A methionine, tucked with a proline between two cysteines, marked one side of the binding site on a bacterial YgiT-type zinc finger domain-containing protein. Beside this loop ran a strand bearing two phenylalanines, its backbone available for pairing.

Target sequence: MAKQPIKLIQCPMCDSTNIKYIVEDRTYKKNGKKIIVPAVPREKCFSCGEQFFDQNSFEIIEAFFENTKKTATG

Starting minibinder, 88 residues: EIVEVTFPGGRKIVVDLNRALFSENTERYARRIDRLAKESGKVASVKARTEDGRELEAVFDPKTNVLAIRVGKNLALFPLEDAAALLQ

The two are predicted to dock like this:
């Protein structure tokens, strides 16, 4: 199978099967600044609200901060 | 980083910590796992060992088919398919 995000069949926090792969912005707070990383994929449980992130998620976040760094130096 | 995991039936798998899922609220999930471990039979203890010989705390939750390996303050999560075969 082609590389896919790891899929949770059941939320490991609350055991609900209402868990879906979604793409949403993720907010970070660093040194008092609010930073919004757009379009971060994750799996979210819609019963308890817990979210689960994988390496693809972190690679997108890292790429965003790398682009911000290049823009600042550009 | 590669971790070899041995299940109670003697079956072994290899997982890559770089491919783990991580919970947004690691402490809440860690407390859930600790509670389930104390409720005998709710989770299976498994042996997890890195290539350099470090032994990591790990459990497997057969209800959700999630393998959890403690890495420092975090829990690395691996949803497994066909986990019943690993327990046979």
């Amino acid at each position: 199978m082609a590389k896919q995000p790891i899929k949770l069949i059941q939320c490991p926090m609350c055991d609900s099967t209402n868990i879906k792969y979604i793409v949403e912005d993720r907010t970070y707070k660093k040194n008092g600044k609010k930073i919004i990383v757009p379009a971060v994929p994750r799996e979210k449980c819609f019963s308890c609200g817990e979210q689960f992130f994988d390496q693809n998620s972190f690679e997108i976040i890292e790429a965003f901060f790398e682009n911000t760094k290049k823009t600042a130096t550009g | 980083e590669i971790v070899e995991v041995t299940f109670p039936g003697g079956r072994k798998i290899v997982v890559d910590l770089n491919r783990a899922l991580f919970s947004e609220n690691t402490e809440r999930y860690a407390r859930r796992i600790d509670r389930l471990a104390k409720e005998s039979g709710k989770v299976a203890s498994v042996k997890a060992r890195t290539e350099d010989g470090r032994e990591l705390e790990a459990v497997f939750d057969p209800k959700t088919n999630v393998l959890a390996i403690r890495v420092g303050k975090n829990l690395a999560l691996f949803p497994l398919e066909d986990a019943a075969a690993l327990l046979q």

At the start, binder residues 21–24 lay along that strand, while the binder's first helix covered target Pro12 and Met13. All structures were predicted, and every outcome came from comparing computed interfaces rather than from measurement.

The first mutant, Arg32→Tyr with Leu77→Ser, came out far behind the start in the prediction. From the first helix, Arg32 had hydrogen-bonded to the backbone of target Pro12 and Met13 and formed a salt bridge with Asp15, while binder Leu77 had rested against target Phe52. The mutant could not be placed reliably, plausibly because it lacked both the charge and the hydrophobic contact.

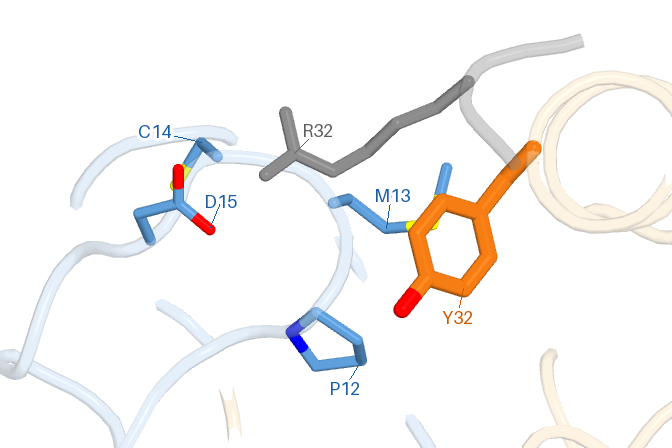
Arg32→Tyr beside target Pro12, Met13 and Asp15, with the old side chain gray, the new one orange and target residues blue. These views use one predicted model apiece and draw its polar contacts as dashes; the description keeps to bonds found in a majority of the models.

Ala20→Gln with Leu21→Val fell behind the start. Ala20, in a loop, had only grazed the target, but Leu21 had packed against target Leu8 and Asp54. Valine may have been too short for this, though no dependable pose was available to check.

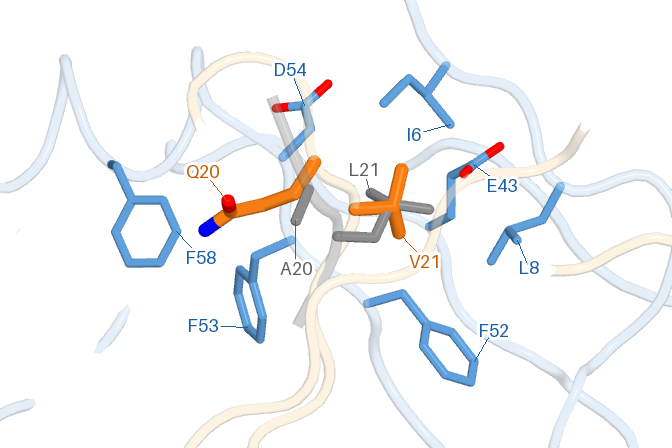
Leu21→Val and Ala20→Gln near target Leu8, Phe52 and Asp54.

Pairing Arg32→Val with Thr64→Asp put the design far behind, with its placement uncertain. Valine could not reproduce arginine's side-chain bonds to the target loop, and aspartate brought a charge to where Thr64 had touched target Gln10 and Pro12. Either could have been costly.

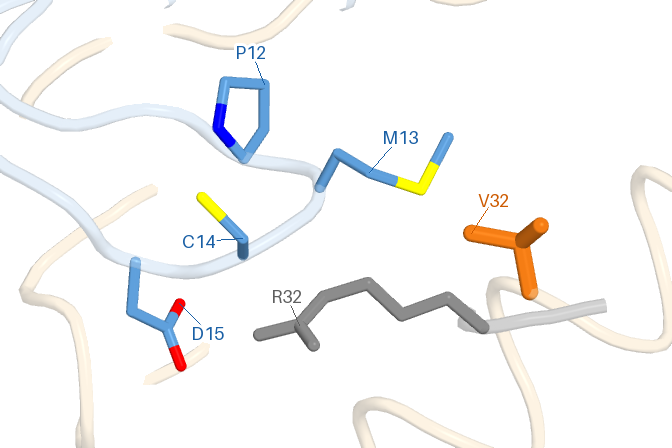
Arg32→Val, overlaid on the earlier pose, beside target Pro12, Met13 and Asp15.

Glu24→Ala with Asn25→Ile came out behind and gave no trustworthy pose. Glu24 had made a salt bridge with target Arg26 and hydrogen bonds with Glu50 and Gln51, and binder Asn25 had a backbone hydrogen bond to target Glu50. Nonpolar side chains probably suited this polar patch poorly.

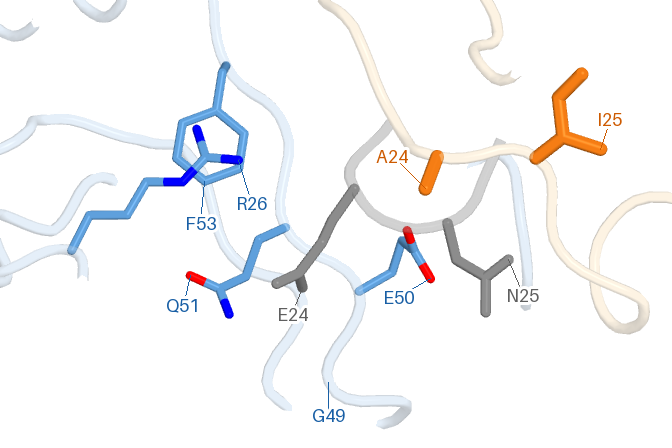
Glu24→Ala and Asn25→Ile near target Arg26, Glu50 and Gln51.

With Phe22→Tyr and Tyr29→Leu, the mutant came out far ahead in the prediction and became the best design so far. Tyr22 kept the backbone pairing with target Phe53 and the packing on Phe58, and binder Leu29 covered target Pro12 and Met13 as tyrosine had. Elsewhere, binder Asn25 gained a hydrogen bond and packing with target Glu50, and binder Glu24 no longer crowded that like charge, although binder Arg32 and Thr64 lost packing on target Pro12. The interface may have settled more comfortably, but neither replacement could be credited alone. Both were carried forward.

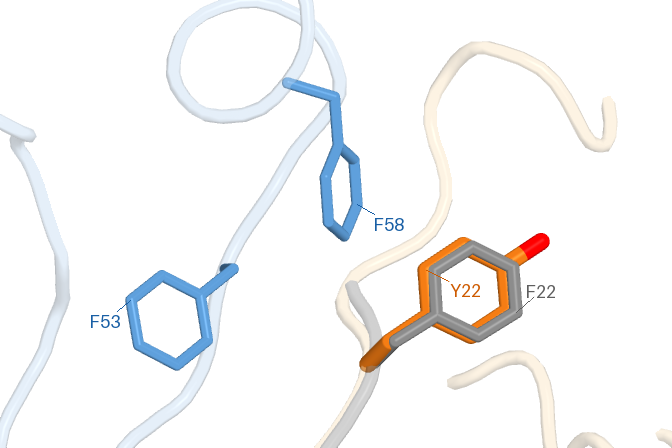
Phe22→Tyr beside target Phe53 and Phe58.

Asn65→Arg with Leu77→Ile landed behind the best design so far. Position 65 made no lasting target contact in either form. Ile77 lost leucine's packing on target Phe52 and only brushed Leu8, suggesting that side-chain shape mattered in this mutant, even though binder Leu21 picked up target Ile6 and Phe52.

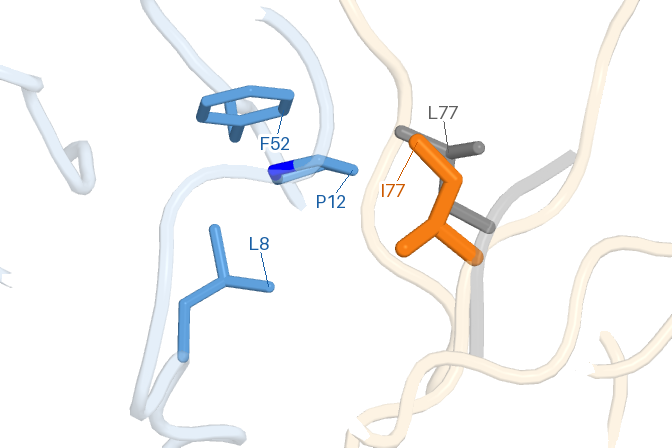
Leu77→Ile near target Leu8, Pro12 and Phe52.

For Leu21→Tyr with Glu24→Gly, the prediction placed the mutant behind. Tyr21 traded target Lys7 for Glu43 and Phe52. Gly24 kept the backbone pairing with target Gln51 but lost the salt bridge to Arg26, and binder Asn25 loosened its hold on target Glu50. A new salt bridge from binder Arg28 to that glutamate apparently did not compensate.

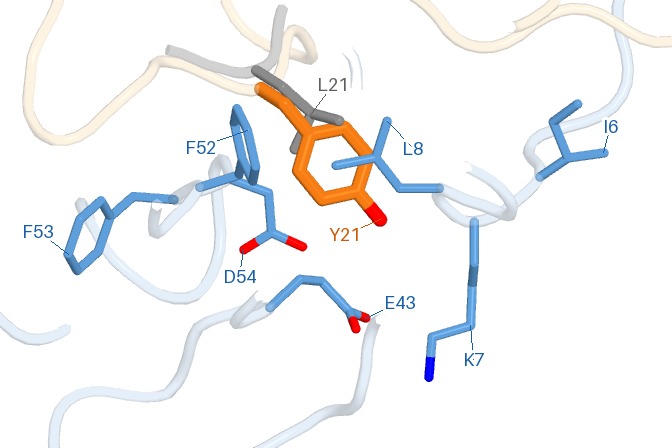
Leu21→Tyr among target Lys7, Leu8, Glu43, Phe52 and Asp54.

Asn18→Pro with Tyr22→Phe came out far behind, with no reliable arrangement of the complex. Asn18 had merely skimmed target Gln55, and phenylalanine had made the same contacts as Tyr22 in the starting design. Proline might have distorted the loop leading into the paired strand, or the tyrosine hydroxyl might have mattered.

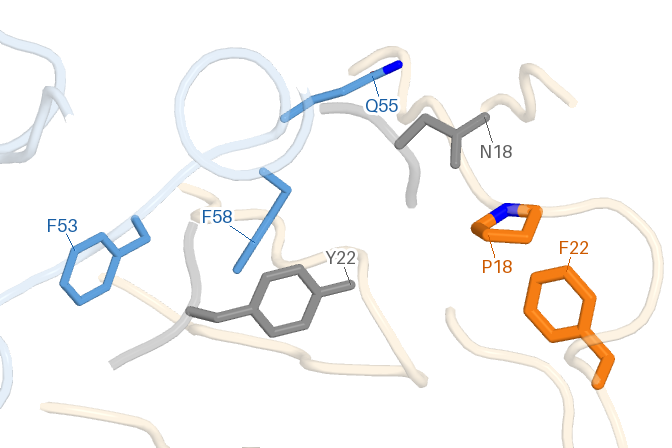
Tyr22→Phe and Asn18→Pro, overlaid on the earlier pose, near target Phe53, Gln55 and Phe58.

Ala20→Val and Lys63→Asp together left the design far behind and its pose unresolved. Ala20 had been peripheral, whereas Lys63 had reached from a loop to form a salt bridge with target Asp15. Reversing that charge likely turned attraction into repulsion.

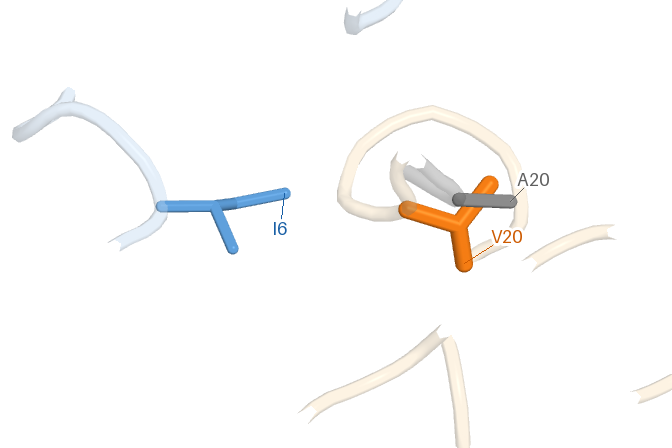
Ala20→Val with target Ile6.

The mutant carrying Asn25→Ser and Pro79→His finished far behind. Ser25 still hydrogen-bonded to target Glu50 but no longer packed against it, and His79 touched target Leu8 and Ile9 where proline had touched Lys7 and Leu8. These modest changes did not explain so large a drop.

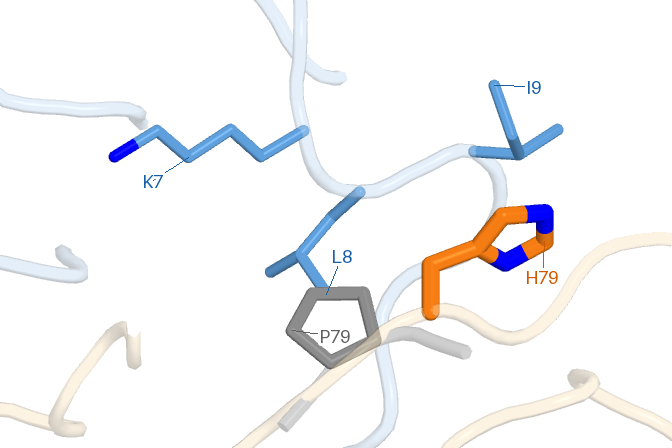
Pro79→His beside target Lys7, Leu8 and Ile9.

Ser23→Phe with Lys63→Glu came out behind in the prediction. Serine had packed only on target Phe52, and the ring also reached Pro12, Met13 and Glu50. However, the binder shifted, Glu63 lost touch with target Asp15, and binder Asn25 gave up contacts with target Glu50. The added packing seemingly could not offset these losses.

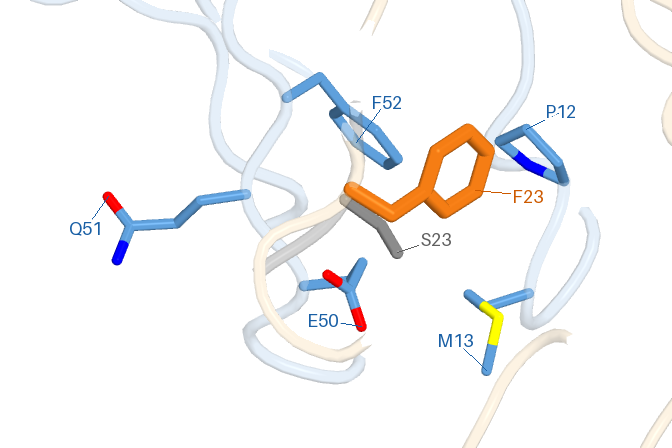
Ser23→Phe among target Pro12, Met13, Glu50 and Phe52.

Combining Leu21→Asp, Tyr22→Leu, Arg32→Phe and Thr64→Leu sent the design far behind, without a credible pose. The set put a charge where leucine had met target Leu8, removed the ring next to Phe58 and abolished the salt bridge to Asp15. Their separate costs could not be told apart.

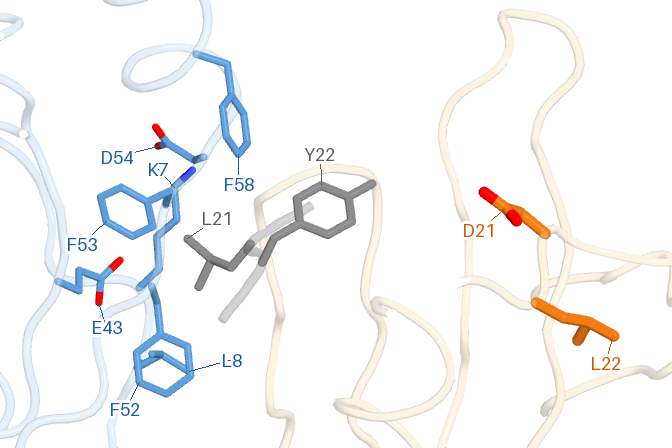
Leu21→Asp and Tyr22→Leu, overlaid on the earlier pose, near target Leu8, Phe53, Asp54 and Phe58.

A mutant with Asn18→Asp, Glu24→Asp, Leu29→Tyr and Leu77→Ile came out far behind. The shorter Asp24 still reached target Arg26 but lost its backbone hydrogen bond to Glu50, with which binder Asn25 also lost contacts. The other replaced positions kept their partners. Looser bonding around target Glu50 was a possible, though probably partial, explanation.

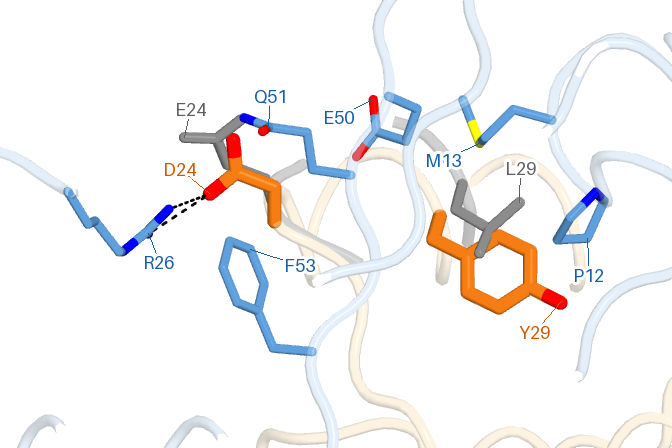
Glu24→Asp and Leu29→Tyr with target Pro12, Met13, Arg26 and Glu50.

Thr26→Gln, Ile33→Leu, Ala44→Val and Asn65→Arg together moved the design ahead, and all were kept in the new best design so far. Of these, only Arg65 contacted the target, at Ile9, while neighbouring binder Thr64 gained packing on target Pro12 and Asp15. Arg65 had made no steady contact in the earlier mutant that fell behind, so the other replacements may have helped by adjusting the binder's own fold.

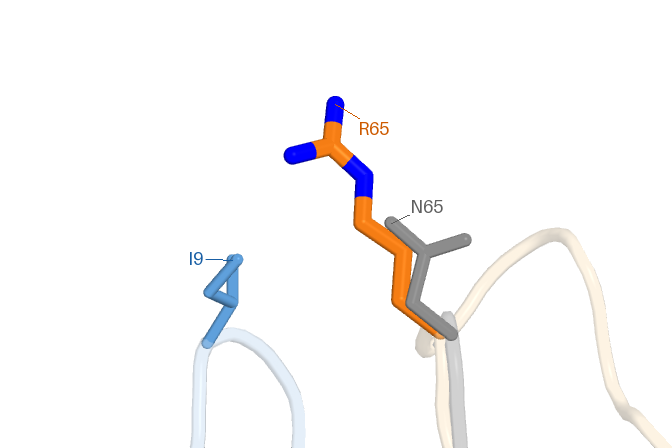
Asn65→Arg beside target Ile9.

Glu24→Leu with Arg32→Gly dropped far behind that design and could not be positioned with confidence. The replacements removed the charges that had paired with target Arg26 and Asp15, probably releasing polar anchors on both sides of the site.

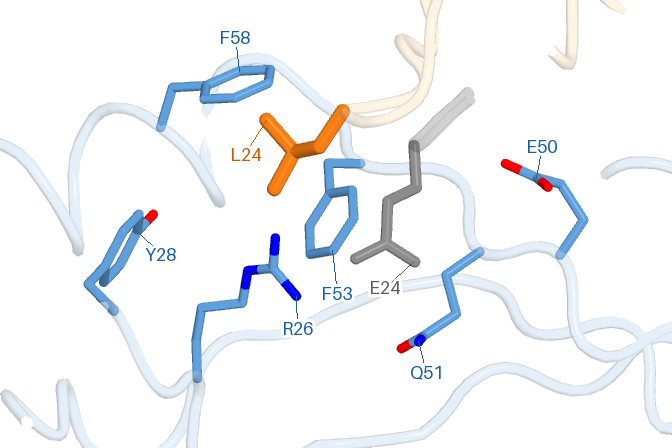
Glu24→Leu near target Arg26, Glu50, Gln51 and Phe53.

Glu1→Pro with Ala83→Pro came out ahead in the prediction, and both were kept. Neither the binder's N-terminus nor position 83, in its second helix, had steady contact with the target before or after, so the contacts offered no explanation.

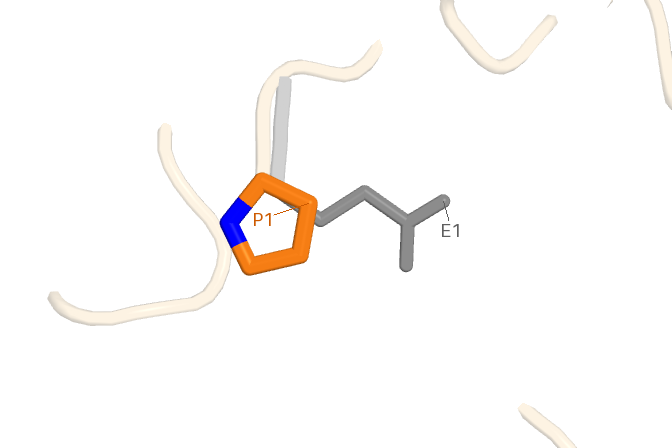
Glu1→Pro, with no target residue near enough to draw.

That mutant was the best overall, far ahead of the start and with a confidently predicted interface. It carried Glu1→Pro, Phe22→Tyr, Thr26→Gln, Tyr29→Leu, Ile33→Leu, Ala44→Val, Asn65→Arg and Ala83→Pro.

Final sequence: PIVEVTFPGGRKIVVDLNRALYSENQERLARRLDRLAKESGKVVSVKARTEDGRELEAVFDPKTRVLAIRVGKNLALFPLEDPAALLQ

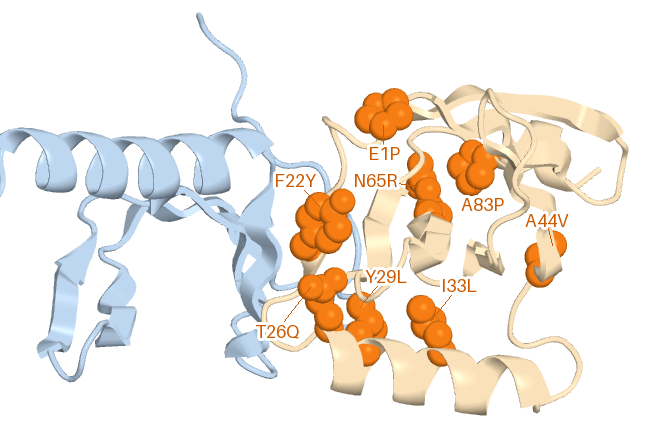
The whole final complex, with the target pale blue, the binder pale orange and side chains that differ from the start as orange spheres.

The predictions favored a binder that paired its backbone with target Gln51 and Phe53 through positions 24 and 22, with hydrophobic packing alongside. Binder Leu21 and Pro79 covered target Lys7 and Leu8, binder Tyr22 met target Phe58, binder Leu77 and the small Ser23 met target Phe52, and binder Leu29 lay over target Pro12 and Met13. Around these, the predictions preferred complementary polar groups: glutamate at 24 for target Arg26, asparagine at 25 for target Glu50, and arginine at 32 and lysine at 63 for target Asp15, with the arginine also bonding to the loop's backbone.

They disfavored mutants that lost binder Arg32 or Glu24, placed acids at 63 or 64, put a bulky ring at 23, or replaced Leu21, Asn25, Leu77 or Pro79. Because replacements always came in groups, the recurring patterns were the firmest guide, above all that every mutant lacking Arg32 came out far behind.